The target is a stress-response A/B barrel domain-containing protein from Dickeya. The site on it combines a helical stretch, neighboring β-strands and nearby loops, and the binder is a 123-residue nanobody.

Target sequence: MLFTFKNPYNWSSPAALEAEEITRSHPLHISEIRGWGCGRNITDRAVAADFVVLGMFDTQQDVAAYLVHSNHQVGVEKWKAIAEWNVVDIDLNSDLSHTYGLLRSLGMAGNNCLEVVGD

Starting nanobody: QVQLVESGGGLVQAGGSLRLSCAASGSISDYDILGWYRQAPGKERELVAAIISPDFKDYADSVKGRFTISRDNAKNTVYLQMNSLKPEDTAVYYCNFGRRIGFFIFRDKYSYWGKGTPVTVSS

This is the structural model for those sequences.
């Protein structure tokens, strides 16, 4: 999941800090999440997104349960007000490549089925 | 491997206060997740409070304004201050520690639990 802020929002915005905090808390409330990582962009490249979220799940059914979970939907509402996003889901056991080079740059060590999921 | 030891539970009257402590046997970084969970008889274990990052704490709605989670890095200890206790707060309270491995926090692997400390709030 890659988030890009809409104008005039940035990491100084209270709404951005709230959205980040809610997103970082999801694994505490959503049992289907097996692994979770978040990070802010550190460069000023024109093509860079502002925030990345990586989630690991055992099955696609677990991803579906996560997507409709009420705690996740709170995060969706917060991000929808301040950002746009893109998502890719991959199978770590059969497809180690994906359309975004993001997982390569993050140095992931997971060996379970990974679906990179976010809203 | 981290071992967690809870203390500070017991019997208290409604409206009273307790402070739970959880001592860890190993180093805890600022980006590890530290939390308190509780389980009442016949109920599922539920989140009470967590420290997710140095600047972010999460609380269950039922305890907001009454409970405060904190940490003492020098002592490798996390605390739960429980004020204005209610009979419905009666449960076994468990400390949880989730170690961050690289970019990720994992639910089961590198997640550690204490044995629990019972809290009884009488009416």
């Amino acid at each position: 999941m890659l988030f890009t802020f809409k104008n005039p929002y940035n990491w100084s915005s209270p709404a951005a800090l709230e959205a980040e905090e809610i997103t970082r808390s999801h694994p505490l409330h959503i049992s289907e999440i097996r692994g979770w990582g978040c990070g802010r962009n550190i460069t000023d490249r024109a093509v860079a997104a502002d925030f990345v979220v990586l989630g690991m799940f055992d099955t696609q059914q677990d991803v579906a349960a996560y997507l409709v979970h009420s705690n996740h939907q709170v995060g969706v509402e917060k991000w929808k007000a301040i950002a746009e996003w893109n998502v890719v889901d991959i199978d770590l056991n059969s497809d180690l490549s994906h359309t975004y080079g993001l997982l390569r740059s993050l140095g992931m060590a997971g060996n379970n089925c990974l679906e990179v999921v976010g809203d | 491997q981290v071992q967690l030891v809870e203390s500070g539970g017991g019997l208290v009257q409604a409206g009273g206060s307790l402070r739970l402590s959880c001592a860890a046997s190993g180093s805890i970084s600022d980006y590890d997740i530290l939390g308190w969970y509780r389980q009442a008889p016949g109920k599922e274990r539920e989140l009470v409070a967590a420290i997710i990052s140095p600047d972010f704490k999460d609380y269950a709605d039922s305890v907001k304004g009454r409970f405060t989670i904190s940490r003492d890095n020098a002592k490798n200890t996390v605390y739960l201050q429980m004020n204005s206790l209610k009979p419905e707060d009666t449960a076994v309270y468990y400390c949880n520690f989730g170690r961050r491995i690289g970019f990720f926090i994992f639910r089961d692997k590198y997640s550690y639990w204490g044995k629990g400390t019972p809290v009884t709030v009488s009416s």

All structures and effects here come from computation, not from experiment. Each mutant is built on and compared with the baseline, meaning the best design so far. Mutations are always in the binder.

### Mutant 1: D58E

D58E, in CDR2, is expected to make no real difference and is not kept. Aspartate already hydrogen-bonds to target H29. The longer glutamate preserves that bond and also rests against the histidine, with no evident benefit.

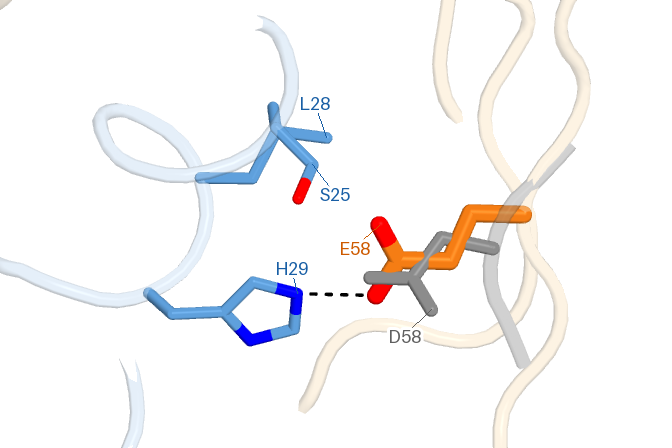
D58E beside target S25, L28 and H29, with the old side chain gray, the new one orange and target residues blue. Dashes in these pictures mark polar contacts in a single prediction; some don't hold up in repeat predictions, and the text doesn't count them.

### Mutant 2: F103I, F104W, I105L

Together, the CDR3 mutations F103I, F104W and I105L are expected to help, and they enter the baseline. I103 still touches target G37 but gives up C38 and L54. W104 retains target W36, L54 and M108 while spreading onto G35 and G37. L105 keeps the backbone hydrogen bond with target W36 and adds contact with P27.

Glycines leave a strand's surface open, which plausibly suits a broad indole ring, but tryptophan's share of the gain is not isolated.

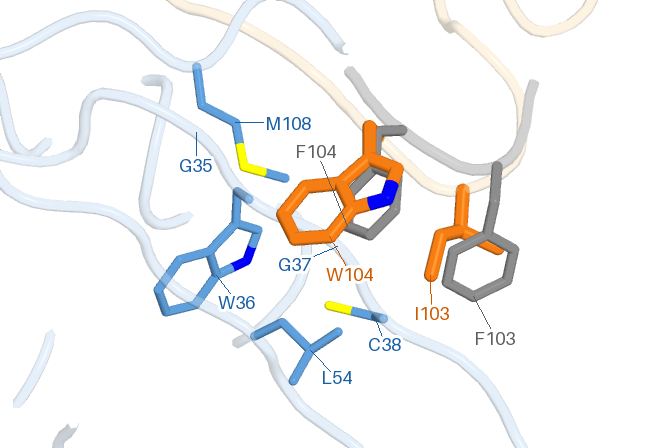
F104W and F103I along target G35 to C38, with the old binder overlaid on the new pose.

### Mutant 3: I33L, I103A, R107Y

Combining I33L, I103A and R107Y is expected to hurt badly. No reliable binding arrangement emerges, so only the old contacts offer clues. Binder I33, in CDR1, lies against target L28, and I103 against target G37. Binder R107 hydrogen-bonds to the target backbone at P27, I30, S31 and I33. Tyrosine could hardly reproduce that network, although the other mutations may also contribute.

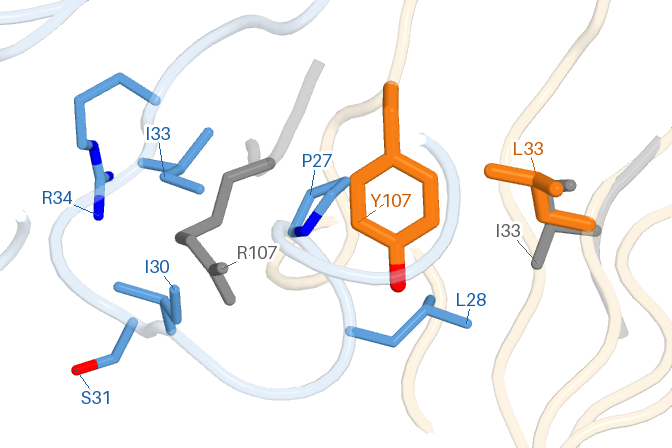
R107Y and I33L placed on the baseline pose, near target P27, L28, S31 and R34.

### Mutant 4: I52L, F56Y, W104Y

I52L, F56Y and W104Y are expected to hurt severely as a set, leaving the nanobody without a credible placement. In the baseline, I52 contacts target S25 and L28, F56 meets target E21, and W104 covers the strand surface. Different branching at 52 or a smaller, more polar ring at 104 could spoil the fit.

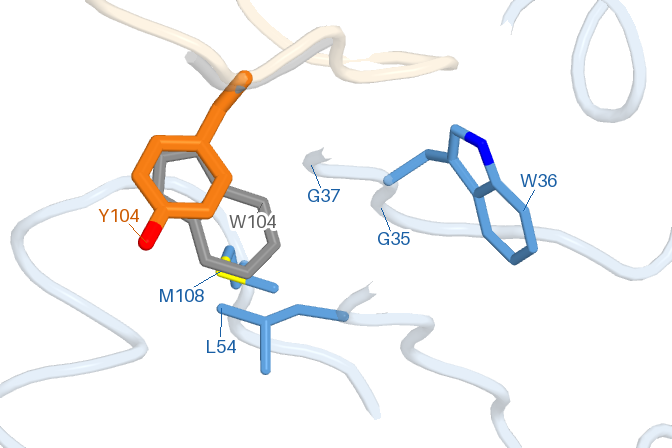
W104Y with target G35, W36, G37, L54 and M108.

### Mutant 5: G98R

G98R is expected to help and is carried forward. The CDR3 glycine has no lasting contact with the target, whereas arginine hydrogen-bonds to the backbone of target P27 and lies against L28. Its hydrocarbon stem and polar tip seem to suit a spot where a leucine adjoins an available carbonyl.

Meanwhile, binder R107 gives up its own bond to P27 and gains a salt bridge with target D58. Binder F106 loses touch with target G107 and M108.

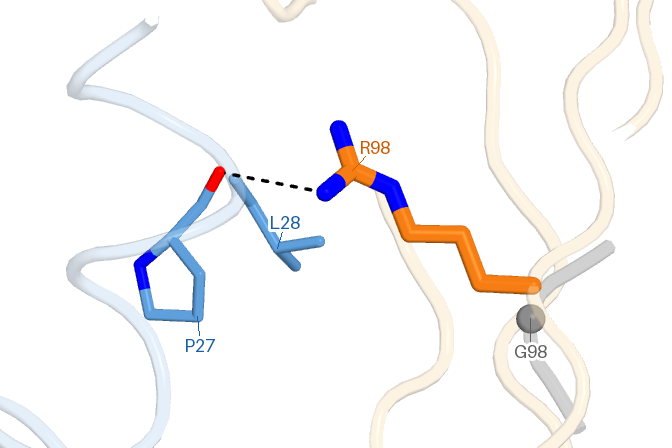
G98R next to target P27 and L28.

### Mutant 6: S53T, F56Y, K57R

The CDR2 trio S53T, F56Y and K57R is expected to be roughly neutral, so the baseline stands. Positions 53 and 57 make no persistent target contact before or after. Y56 sits on target E21 as phenylalanine does, and binder F106 regains target M108. This tolerance suggests that F56Y is not the main problem in mutant 4.

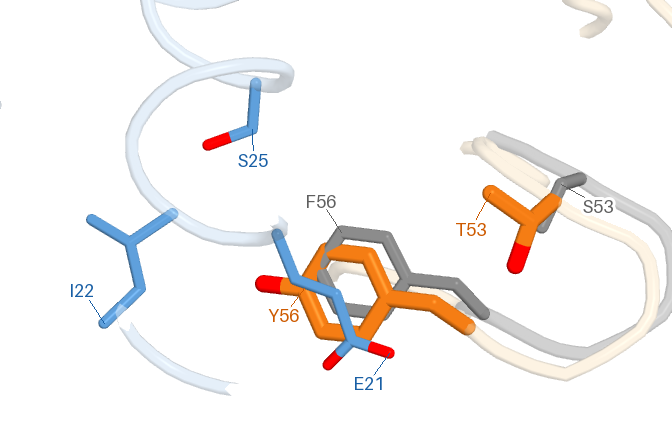
F56Y and S53T, shown with target E21, I22 and S25.

### Mutant 7: I52F, R107G, Y110D

I52F with R107G and Y110D is expected to hurt a great deal. F52 still contacts target S25 and L28. G107 retains the backbone pairing with target R34 but loses the hydrogen bond to S31 and the salt bridge to target D58.

The nanobody shifts. Position 110, previously without a stable contact, forms a salt bridge with target R34 as binder D108 loses its own, and binder I33 leaves target L28. Removing the arginine side chain is a plausible cause, though it is not tested alone.

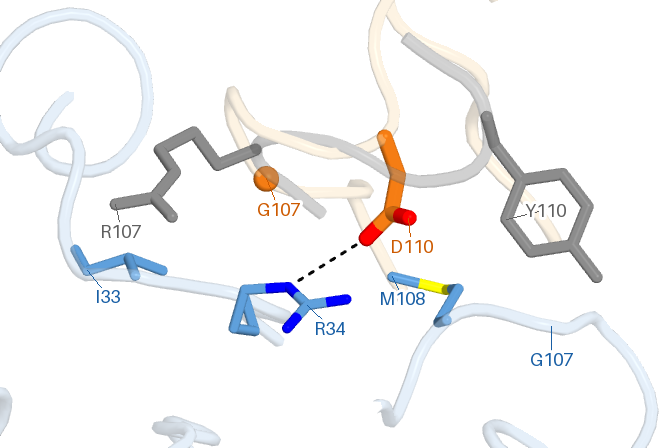
R107G and Y110D near target I33 and R34, with the old binder superimposed on the new pose.

### Mutant 8: D58S, I103L, D108N

Introducing D58S, I103L and D108N is expected to hurt sharply, and no dependable complex is predicted. Serine may be too short to reach target H29 as binder D58 does. Asparagine lacks the charge behind D108's salt bridge with target R34, and leucine reshapes the side chain facing target G37. Any of these could matter.

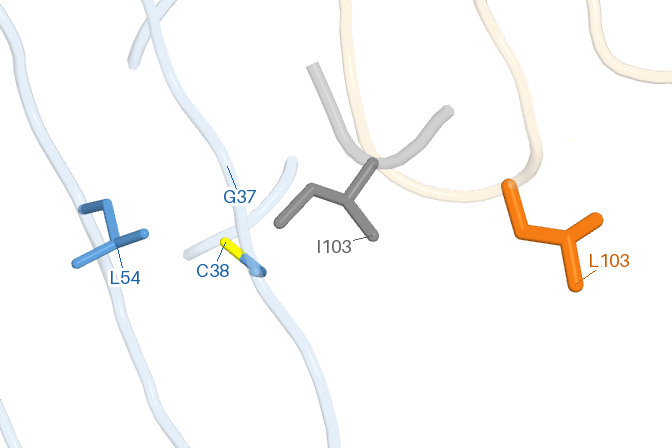
I103L overlaid on the baseline pose beside target G37, C38 and L54.

### Mutant 9: R98K, I103F, F106Y

R98K, I103F and F106Y are jointly expected to hurt greatly. K98 still touches target L28 but lacks arginine's bond to the P27 backbone, and binder framework residue Y37 loses its bond to the L28 backbone. F103 recovers target C38 and L54, while Y106 stays on target M56 and binder W104 loses target G37. The lost hydrogen bonds may outweigh the added packing.

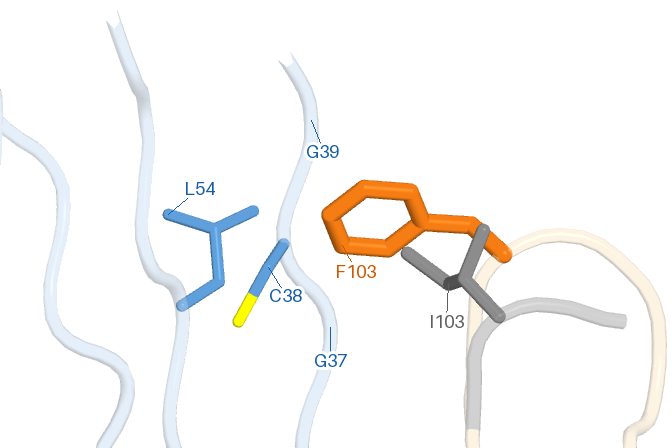
I103F with target G37, C38, G39 and L54.

### Mutant 10: A50V, D58Q, I103V

The combination of A50V, D58Q and I103V is expected to hurt heavily. Baseline A50, in CDR2, only grazes target L28, while binder D58 bonds to target H29 and I103 meets target G37. The mutant's placement is too uncertain for contacts to explain the drop.

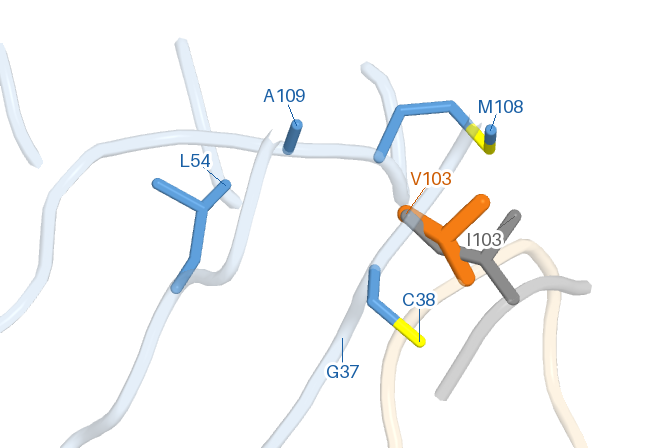
I103V among target G37, C38, L54 and M108.

### Mutant 11: L105G

On its own, L105G is expected to hurt badly, with no trustworthy binding mode remaining. L105 pairs with target W36 through a backbone hydrogen bond, which glycine could in principle also make. Since both isoleucine and leucine support this pairing, a reasonable inference is that glycine leaves CDR3 too flexible to hold it.

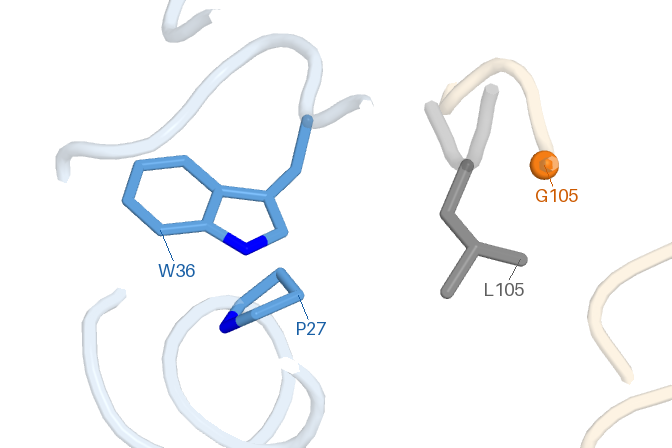
L105G mapped onto the baseline pose, with target P27 and W36.

### Mutant 12: A50V, R98P, W104L

Making A50V, R98P and W104L together is expected to hurt severely, and the model settles on no convincing complex. Proline cannot supply arginine's hydrogen bond to target P27. Leucine offers less surface than tryptophan for target G35 to G37, L54 and M56, and valine adds bulk near target L28. Their effects cannot be separated.

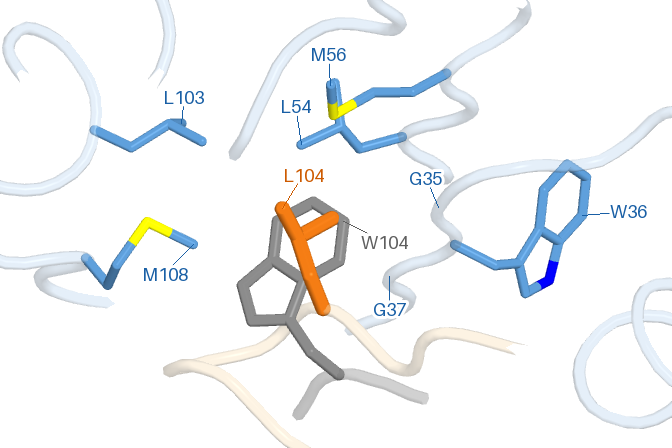
W104L with target G35 to G37, L54 and M56.

### Mutant 13: A50N, F56H, R98K

A50N, F56H and R98K are expected to hurt by a wide margin, with no reliable new contacts to inspect. The first two put more polar groups where alanine brushes target L28 and phenylalanine leans on target E21. Lysine may also miss the bond to target P27, as it does in mutant 9.

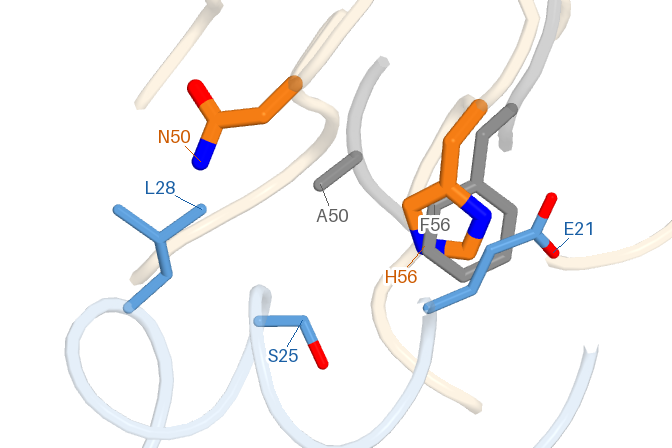
F56H and A50N near target E21, S25 and L28.

### Mutant 14: A50Y

A50Y is expected to hurt. Where alanine just reaches target L28, tyrosine contacts S25, L28 and H29 and hydrogen-bonds to S25. However, binder D58 loses its bond to target H29. The ring may crowd that interaction out, a reminder that extra contacts need not improve a design.

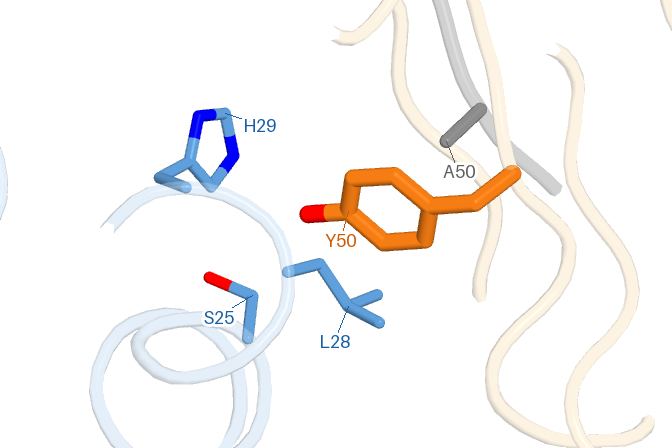
A50Y against target S25, L28 and H29.

### Mutant 15: R98Q

R98Q alone is expected to hurt a great deal. Glutamine only skims target L28 and makes no bond to P27. Binder Y37 also loses its bond to the L28 backbone, and binder R107 loses its salt bridge with target D58 while settling against S31. Arginine at 98 therefore appears to support neighboring contacts as well as its own.

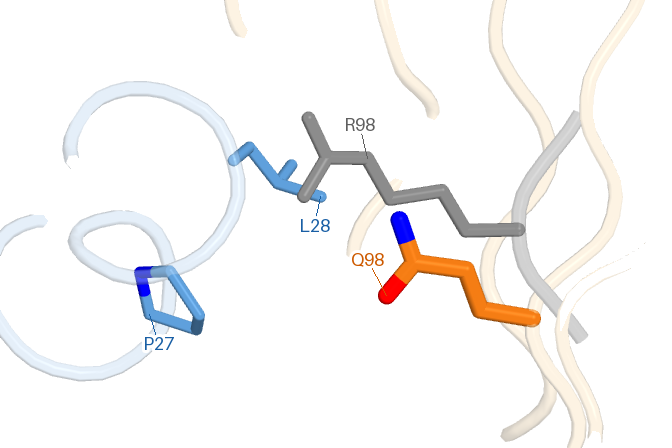
R98Q beside target P27 and L28.

### The resulting design

The best design is mutant 5, which carries G98R, F103I, F104W and I105L. It is predicted to be far better than the start, with a confidently modelled interface.

Final sequence: QVQLVESGGGLVQAGGSLRLSCAASGSISDYDILGWYRQAPGKERELVAAIISPDFKDYADSVKGRFTISRDNAKNTVYLQMNSLKPEDTAVYYCNFRRRIGIWLFRDKYSYWGKGTPVTVSS

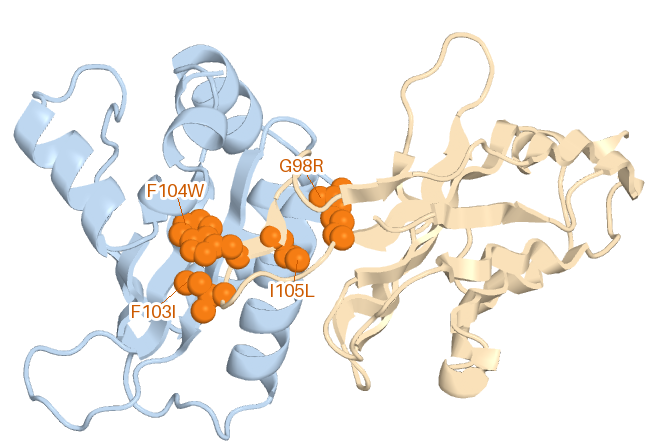
The whole final complex, with the target pale blue, the binder pale orange and side chains changed from the start as orange spheres.

### What this target wants

Along the target's strands, the predictions favor a CDR3 that pairs backbone to backbone, from binder 105 to target W36 and from 107 to target R34. The preferred side chains at 103 to 106 are hydrophobic, with tryptophan at 104 covering the target's glycines, L54 and M56. Binder R107 and D108 supply opposite charges for target D58 and R34, respectively, though both are altered only in combinations.

At the helix, the clearest preference is arginine at binder 98, reaching the target's P27 backbone. Hydrophobic binder residues I33, L47 and I52 surround target L28, and Y37 bonds to its backbone. Phenylalanine or tyrosine serves at binder 56, and either acidic residue at 58.

The predictions argue against glycine at 105, glutamine at 98 and a bulky tyrosine at 50. Every combination that replaces R98, W104, R107 or D108 also fares far worse, so those are best left in place.